# A nanobody interface on a DUF6894 domain from Methylobacterium

The surface covered by the binder lay along a helix of the target, a DUF6894 domain-containing protein from Methylobacterium, and extended onto neighboring strands and loops. It mixed aliphatic and aromatic side chains with several acidic ones. The binder was a nanobody (VHH) of 112 residues, numbered here sequentially along its chain.

Target sequence: MPRYFFNIRDRTGLIDDPDGDEVASVAAVQVLAKAIVDDILGNPGTYGDPQAWQRRSFEITDETGDIVLVVPFDDRVADD

Starting nanobody: EVQLVESGGGLVQAGGSLRLSCVASGILISKLRMAWYRQPPGNERDWVATIPIFLKFYADSVKGRFTVSRDNAKNTLYLQMNSLEPEDTATYYCWDRGNNIWGQGTLVTVSS

Structure prediction before any mutation:
Amino acid sequence: MPRYFFNIRDRTGLIDDPDGDEVASVAAVQVLAKAIVDDILGNPGTYGDPQAWQRRSFEITDETGDIVLVVPFDDRVADD
Amino acid sequence: EVQLVESGGGLVQAGGSLRLSCVASGILISKLRMAWYRQPPGNERDWVATIPIFLKFYADSVKGRFTVSRDNAKNTLYLQMNSLEPEDTATYYCWDRGNNIWGQGTLVTVSS
Repeated sequence: MPRYFFNIRDRTGLIDDPDGDEVASVAAVQVLAKAIVDDILGNPGTYGDPQAWQRRSFEITDETGDIVLVVPFDDRVADD
Repeated sequence: EVQLVESGGGLVQAGGSLRLSCVASGILISKLRMAWYRQPPGNERDWVATIPIFLKFYADSVKGRFTVSRDNAKNTLYLQMNSLEPEDTATYYCWDRGNNIWGQGTLVTVSS
């Protein structure tokens, strides 16, 4: 099963996912990443200020280090 | 179907340590949004720790004493509990937030 790394990009740099996760496809990676974003933004008591998170994105790489997907934490539709 | 089974609870003296395990079946834990909760006797469930991917988040009451981790090869979520206090006495549950599935719980009793 392919392994993907859910790195987090913020203004100051990249926070590397040290282990990665096995996920069947890039489509499944997108579904999982969106679910994690929704959880983080929906639970500020657990994860902190959602506005700080909304400036971040997942920068997801495969085992070769290639970026396969970028998922912003900003969940607003278009010009929110 | 996803099932979660906790283990590792027991009786320990104050200042002691325990490691709880939560074994998932029916799906890989790497795809689960997992958390630990605890329910002290006669009280509501309280959040303890969350590990949405590789980042770890803790309730203030356990920060510095408890560590959440996961081992994807063993399909297991862990809670390492150090410097235990009588106030940590509770039934401890793991929770898959994505599927809203709870384990049956494992009792931790900390004696003074």

All structures and effects reported here were computed from a structural model and, however plausible, remain untested by experiment. Each variant was made from, and compared with, the best design available at that point, called the parent sequence.

## Contacts with target Asp39 and Tyr47

The predicted effect of p.Arg97Ile, in CDR3, was negative. Arginine had rested against target Asp39 and formed a salt bridge with it, whereas the variant could not be placed reliably on the target. A hydrocarbon side chain cannot pair with a carboxylate, which probably explained the loss.

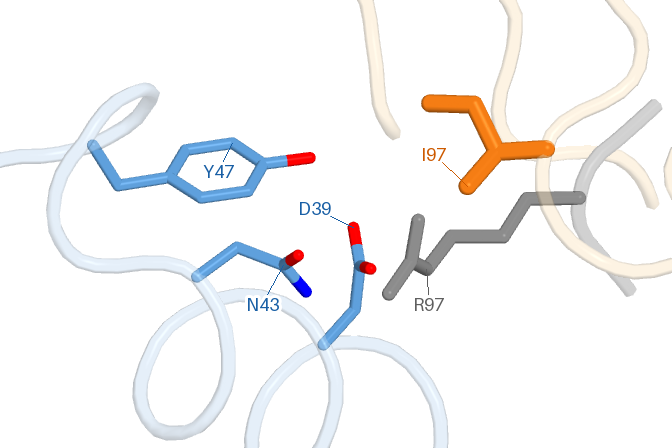
The p.Arg97Ile edit near target Asp39, Asn43 and Tyr47, with the old side chain in gray, the new one in orange and target residues in blue. Dashes in these pictures mark polar contacts in a single prediction; the text counts only contacts that most of the models share.

In CDR2, p.Phe57Leu was computed to be unfavorable. Phenylalanine had lain against target Tyr47 and Trp53, and with leucine no dependable binding mode emerged. Hydrophobicity alone apparently did not replace a flat ring among these aromatic neighbors.

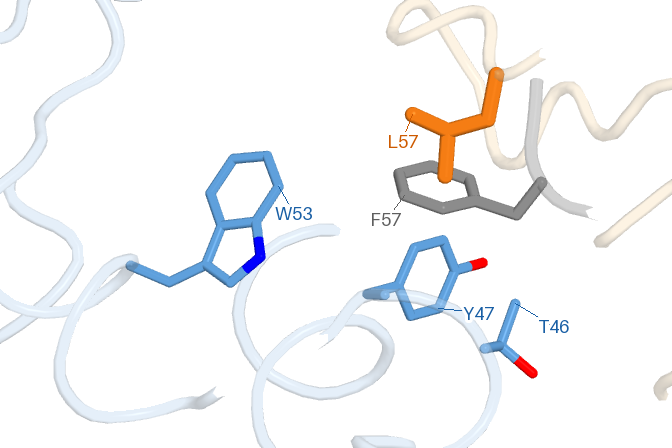
The p.Phe57Leu edit beside target Thr46, Tyr47 and Trp53.

The variant p.Pro52Tyr, also in CDR2, was predicted to bind much more tightly and became the parent sequence. Proline had touched only target Tyr47, while tyrosine also reached Ile36, Asp39 and Ile40 and hydrogen-bonded to Asp39 and Tyr47. Elsewhere, binder Arg33 gained a salt bridge to Asp39, Trp47 met target Tyr47, and Thr50 hydrogen-bonded to it, although Ile53 left target Phe58. Better coverage of the helix, or release from proline's backbone constraint, may have contributed.

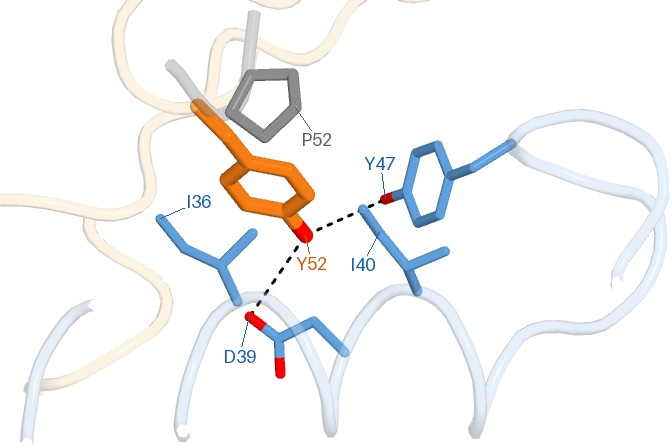
The p.Pro52Tyr edit among target Ile36, Asp39, Ile40 and Tyr47.

At the same position, p.Tyr52Val was predicted to be harmless but no improvement, so tyrosine stayed. Valine still touched target Ile36 and Tyr47, without the hydrogen bonds or the reach to Asp39 and Ile40. Binder Trp47 and Thr50 lost their new interactions, Arg33 left target Ala35, and Ile53 regained Phe58. The advantage over proline therefore seemed to lie in something both replacements shared, such as contact with Ile36.

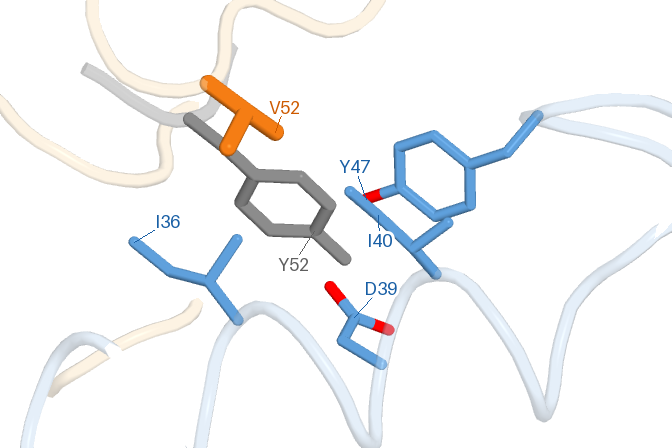
The p.Tyr52Val edit among target Ile36, Asp39, Ile40 and Tyr47.

The CDR3 edit p.Arg97Lys was computed to be neutral and was not retained. Lysine preserved both the packing and the salt bridge with target Asp39. Set beside the isoleucine variant, this suggested that positive charge mattered more than arginine's particular shape.

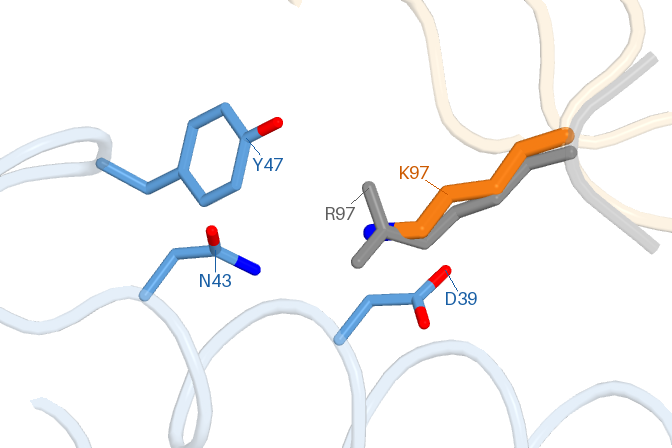
The p.Arg97Lys edit near target Asp39, Asn43 and Tyr47.

## The target's acidic loop and the interface margins

For p.Lys31Met/p.Phe54Lys, in CDR1 and CDR2, the predicted effect was strongly negative. Lys31 had only grazed target Met1, Glu22, Val23 and Leu32, and methionine made no lasting contact. Phe54 had covered target Ile8 and the stretch from Ile15 to Pro18, whereas lysine touched Asp17 and formed a salt bridge with Asp19. The nanobody shifted, bringing its Phe57 onto target Ile40 and its Arg33 off Ala35. An exposed ion pair may have been poor compensation for broad aromatic packing, but the edits were not tested separately.

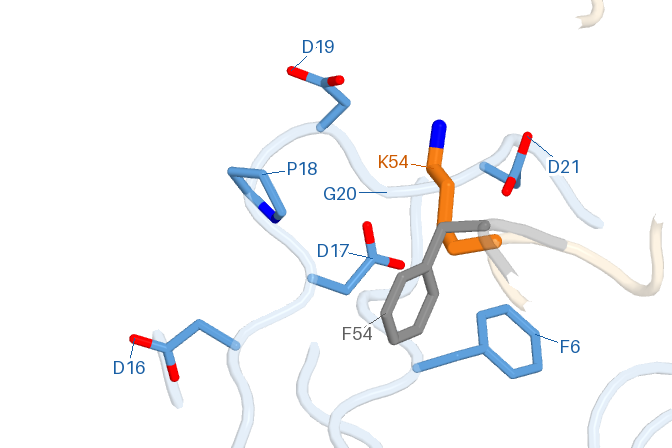
The p.Phe54Lys edit beside target Phe6 and the loop from Asp16 to Asp21.

The CDR1 edit p.Leu32Tyr was predicted to be very harmful. The binder's leucine had made no consistent contact with the target, yet the variant had no credible docked position. Lost contacts could not explain this; the larger ring may have fitted poorly among the neighbors it had in this parent sequence.

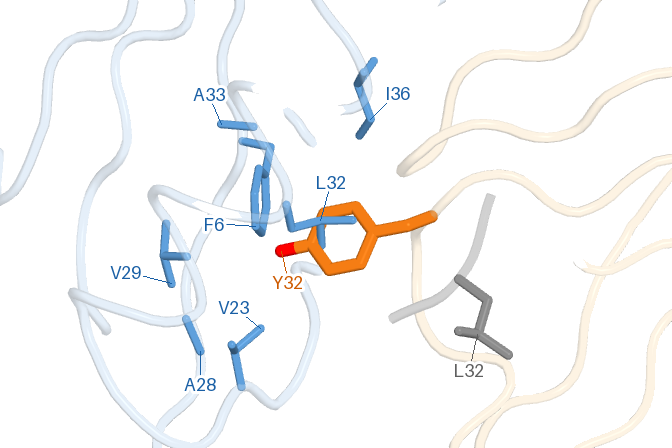
The p.Leu32Tyr variant laid onto the earlier design's pose, near target Phe6, Val23, Leu32 and Ile36.

With p.Asn100Asp, in CDR3, predicted binding was essentially unchanged, and the parent sequence stood. Neither side chain engaged the target steadily, so the added charge probably lay too far away to matter.

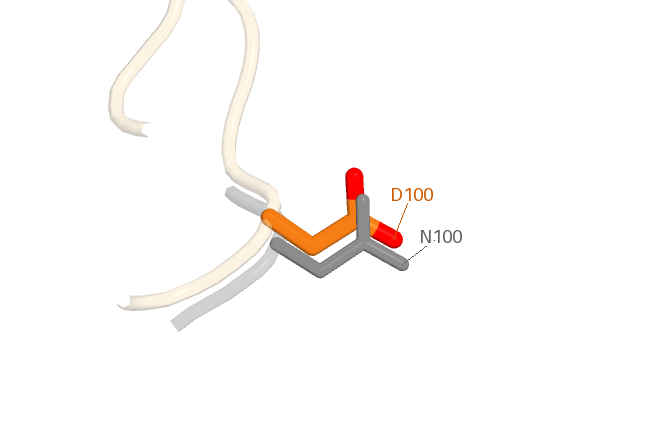
The p.Asn100Asp edit, with no target residue close enough to be drawn.

The CDR2 variant p.Leu55Asp was predicted to bind far more weakly. Leucine had leaned on Ile8 in a target strand, and aspartate left the complex without a well-defined arrangement. Burying a carboxylate against a hydrophobic side chain is costly, and the target's nearby acidic residues may have added repulsion.

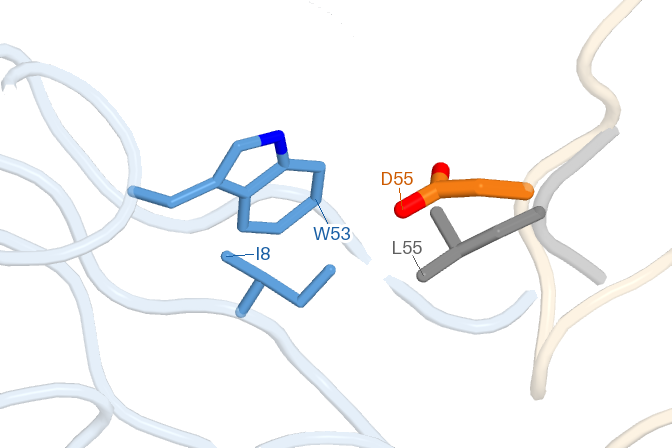
The p.Leu55Asp variant laid onto the earlier design's pose, near target Ile8 and Trp53.

## CDR2 around target Tyr47

The edit p.Thr50Lys was computed to be unfavorable. Like threonine, lysine packed against target Tyr47 and hydrogen-bonded to it. However, binder Trp47 lost its contact with that tyrosine, Tyr52 with Ile40, and Arg33 with Ala35, while Ile53 regained target Phe58. The longer, charged side chain seemed to disturb the surrounding fit.

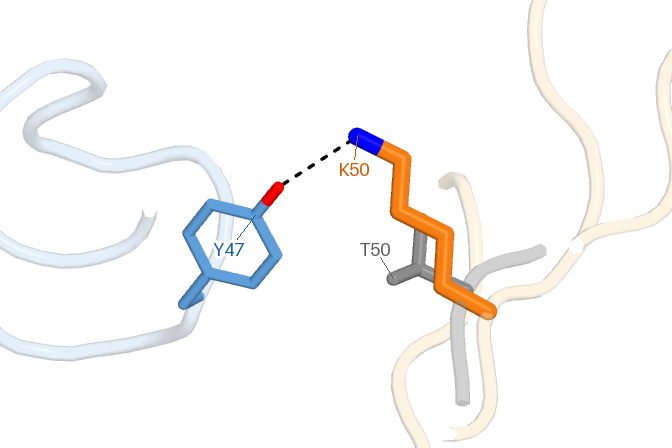
The p.Thr50Lys edit beside target Tyr47.

Further along CDR2, p.Phe57Pro had a strongly negative predicted effect. The ring that had met target Tyr47 and Trp53 was gone, and no trustworthy complex was obtained. Proline offered little to pack with and may also have distorted the backbone.

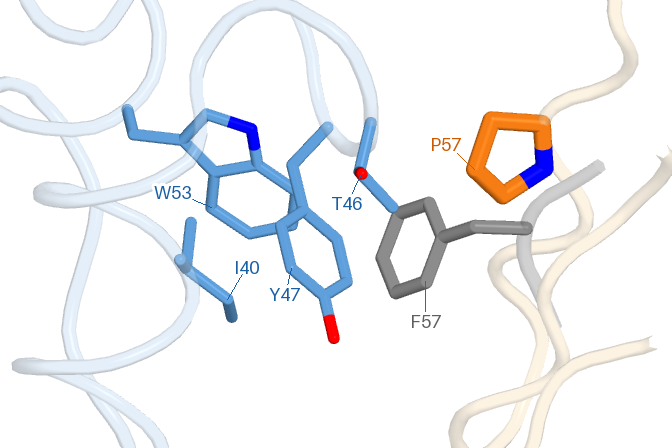
The p.Phe57Pro edit near target Ile40, Thr46, Tyr47 and Trp53.

## CDR1 and CDR2 across the helix and adjoining surfaces

In CDR1, p.Lys31Phe was predicted to be helpful and was carried into the parent sequence. Lysine had brushed the target around Glu22 and Val23, and phenylalanine formed no persistent contact. The contacts did not explain the gain, which may have arisen from the conformation of CDR1 itself.

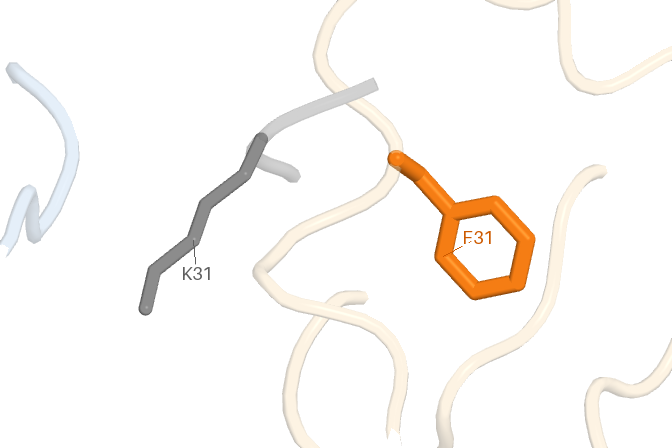
The p.Lys31Phe edit, with the old binder laid onto the new pose and no target residue close enough to be drawn.

The pair p.Arg33Tyr/p.Tyr52Val, in CDR1 and CDR2, was predicted to be harmful. Arg33 had stretched over target Leu32, Ala35 and Ile36 and paired with Asp39, whereas tyrosine touched only Ile36. Val52 again kept just Ile36 and Tyr47, and binder Trp47 and Thr50 lost their packing and hydrogen bond, respectively, with target Tyr47. Because valine alone had been tolerated in an earlier parent sequence, losing the arginine was the likelier cause, though a combined effect remained possible.

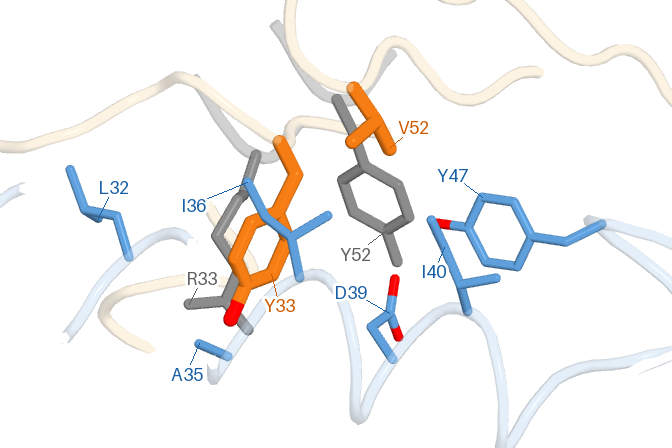
The p.Arg33Tyr/p.Tyr52Val edits against target Leu32, Ala35, Ile36, Asp39, Ile40 and Tyr47.

The CDR2 variant p.Ile53Phe was predicted to bind more weakly. Phenylalanine kept isoleucine's contacts with target Phe6 and Ile36 and added Phe58. The extra contact evidently brought no net benefit, perhaps because the rigid ring was too bulky for this site between strand and helix.

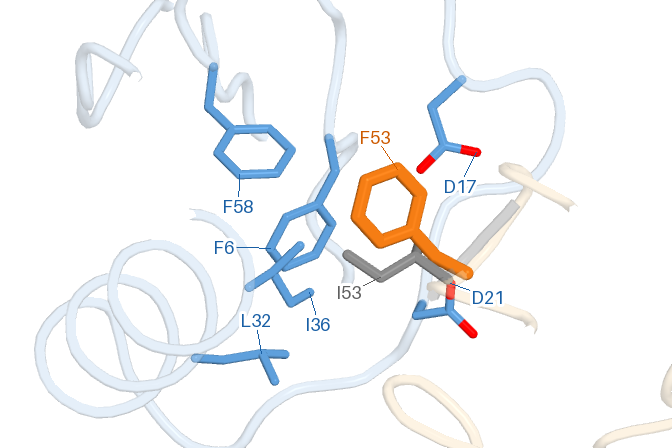
The p.Ile53Phe edit near target Phe6, Leu32, Ile36 and Phe58.

Also in CDR2, p.Phe57Tyr was computed to be highly unfavorable. The packing against target Tyr47 and Trp53 gave way to an uncertain placement of the nanobody, although only a hydroxyl had been added. With leucine and proline also disfavored, the site appeared to require a nonpolar ring with little room at its tip.

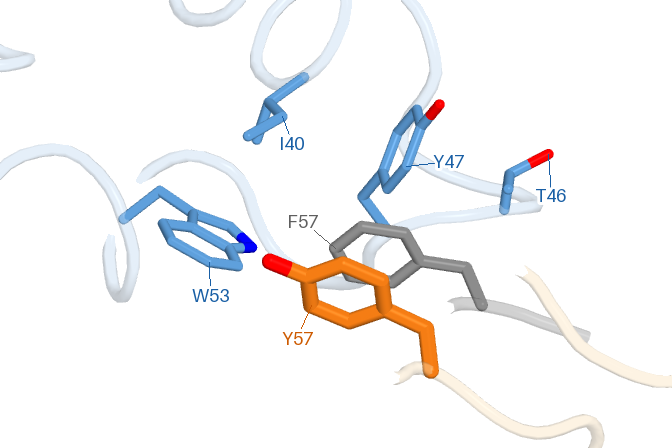
The p.Phe57Tyr edit near target Ile40, Thr46, Tyr47 and Trp53.

For the CDR2 edit p.Phe54Leu, the predicted effect was large and negative. Phenylalanine had spanned target Ile15, Asp16, Asp17 and Pro18, and the leucine variant found no convincing position on the target. A broad ring probably suited this stretch, consistent with the earlier variant carrying lysine here.

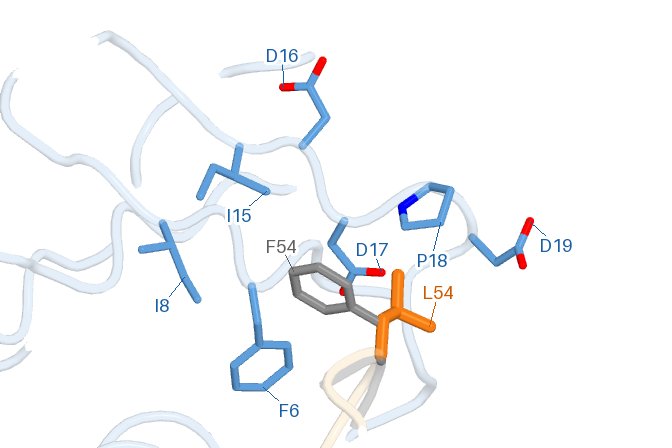
The p.Phe54Leu variant laid onto the earlier design's pose, near target Phe6, Ile8 and Ile15 to Asp19.

The combination p.Leu32Tyr/p.Ile53Leu, in CDR1 and CDR2, was computed to be favorable and became the parent sequence. Binder Leu32 had by now been touching target Asp21 and Leu32; tyrosine kept these, added Val23 and hydrogen-bonded to the backbone of Glu22. Leu53 retained target Phe6 and Ile36 and extended to Asp21 and Leu32. Tyr32 alone had been very harmful in the prediction made before Phe31 was introduced, so its fit seemed to depend on Phe31, Leu53 or both. Neither edit could be credited individually.

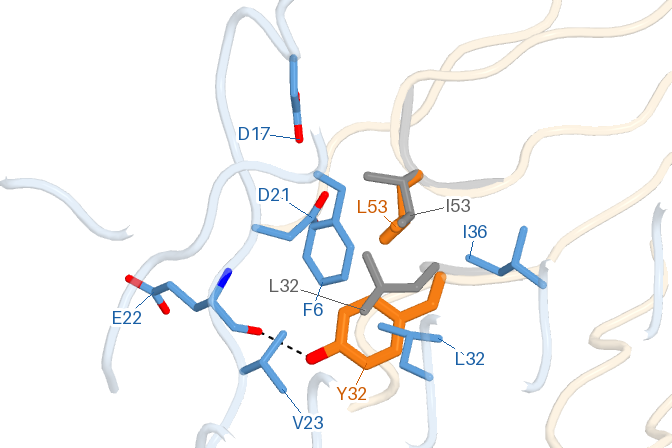
The p.Leu32Tyr/p.Ile53Leu edits near target Phe6, Asp21, Glu22, Val23, Leu32 and Ile36.

## The binder's basic residues at target Asp39

The CDR3 variant p.Arg97Lys/p.Gly98Leu was predicted to bind much more weakly. Lysine maintained the packing and salt bridge with target Asp39, and neither glycine nor leucine at position 98 held a contact, so the contacts offered no explanation. Since Lys97 had earlier been neutral, the loop may have needed glycine's backbone freedom, although that edit was not isolated.

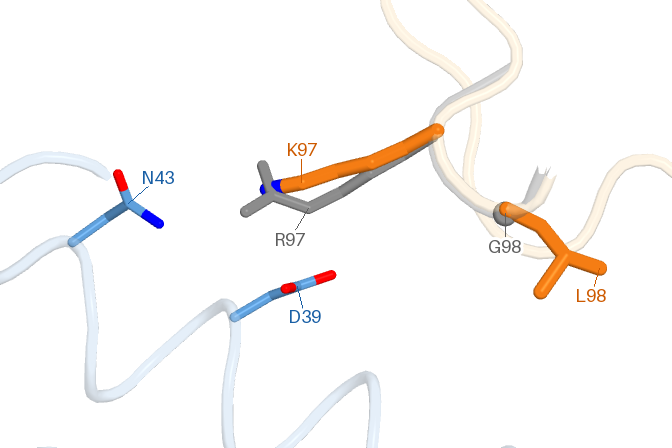
The p.Arg97Lys/p.Gly98Leu edits near target Asp39 and Asn43.

In CDR1, p.Arg33Leu was predicted to be severely harmful. Leucine reproduced neither arginine's packing on target Leu32, Ala35 and Ile36 nor its salt bridge with Asp39. Binder Tyr52 gained a hydrogen bond to Asp39, while Tyr32 lost target Val23. As the Tyr33 variant had also suggested, this position appeared to need a long stem ending in a positive charge.

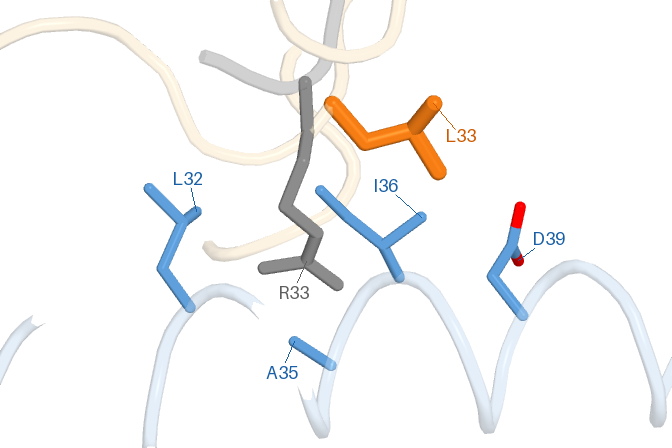
The p.Arg33Leu edit beside target Leu32, Ala35, Ile36 and Asp39.

## The interface as a whole

The best design carried p.Lys31Phe/p.Leu32Tyr/p.Pro52Tyr/p.Ile53Leu and was predicted to bind far more tightly than the starting nanobody. Its interface was modelled with confidence and included a salt bridge from framework Arg70 and a hydrogen bond from framework Asn72, both to target Asp21.

Final nanobody: EVQLVESGGGLVQAGGSLRLSCVASGILISFYRMAWYRQPPGNERDWVATIYLFLKFYADSVKGRFTVSRDNAKNTLYLQMNSLEPEDTATYYCWDRGNNIWGQGTLVTVSS

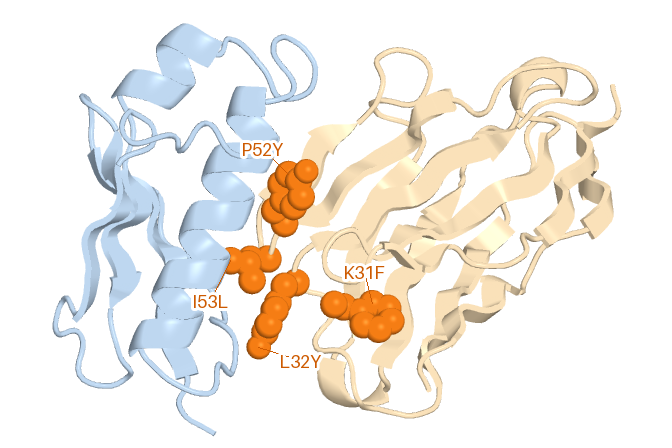
The final complex, with the target in pale blue, the binder in pale orange and the side chains that differ from the start as orange spheres.

The predictions favored a binder that met target Asp39 with positive charge, from arginine at position 33 and arginine or lysine at 97, and covered the surrounding surface with closely fitted hydrophobic groups. These were Phe54 over the target's Ile15 to Pro18 stretch, Leu55 on Ile8, and Phe57 against Tyr47 and Trp53. Position 52 favored tyrosine or valine over proline, both reaching target Ile36, and position 50 favored compact threonine over lysine. Phe31 helped without steady contact, and in its presence Tyr32 and Leu53 together suited the region around target Asp21 and Leu32.

The predictions argued against uncharged replacements at binder positions 33 and 97, an acid at 55, an aromatic ring at 53, and any tested substitute for Phe54 or Phe57. They also advised caution in replacing Gly98 or introducing Tyr32 without the neighbors that accompanied it in the final design.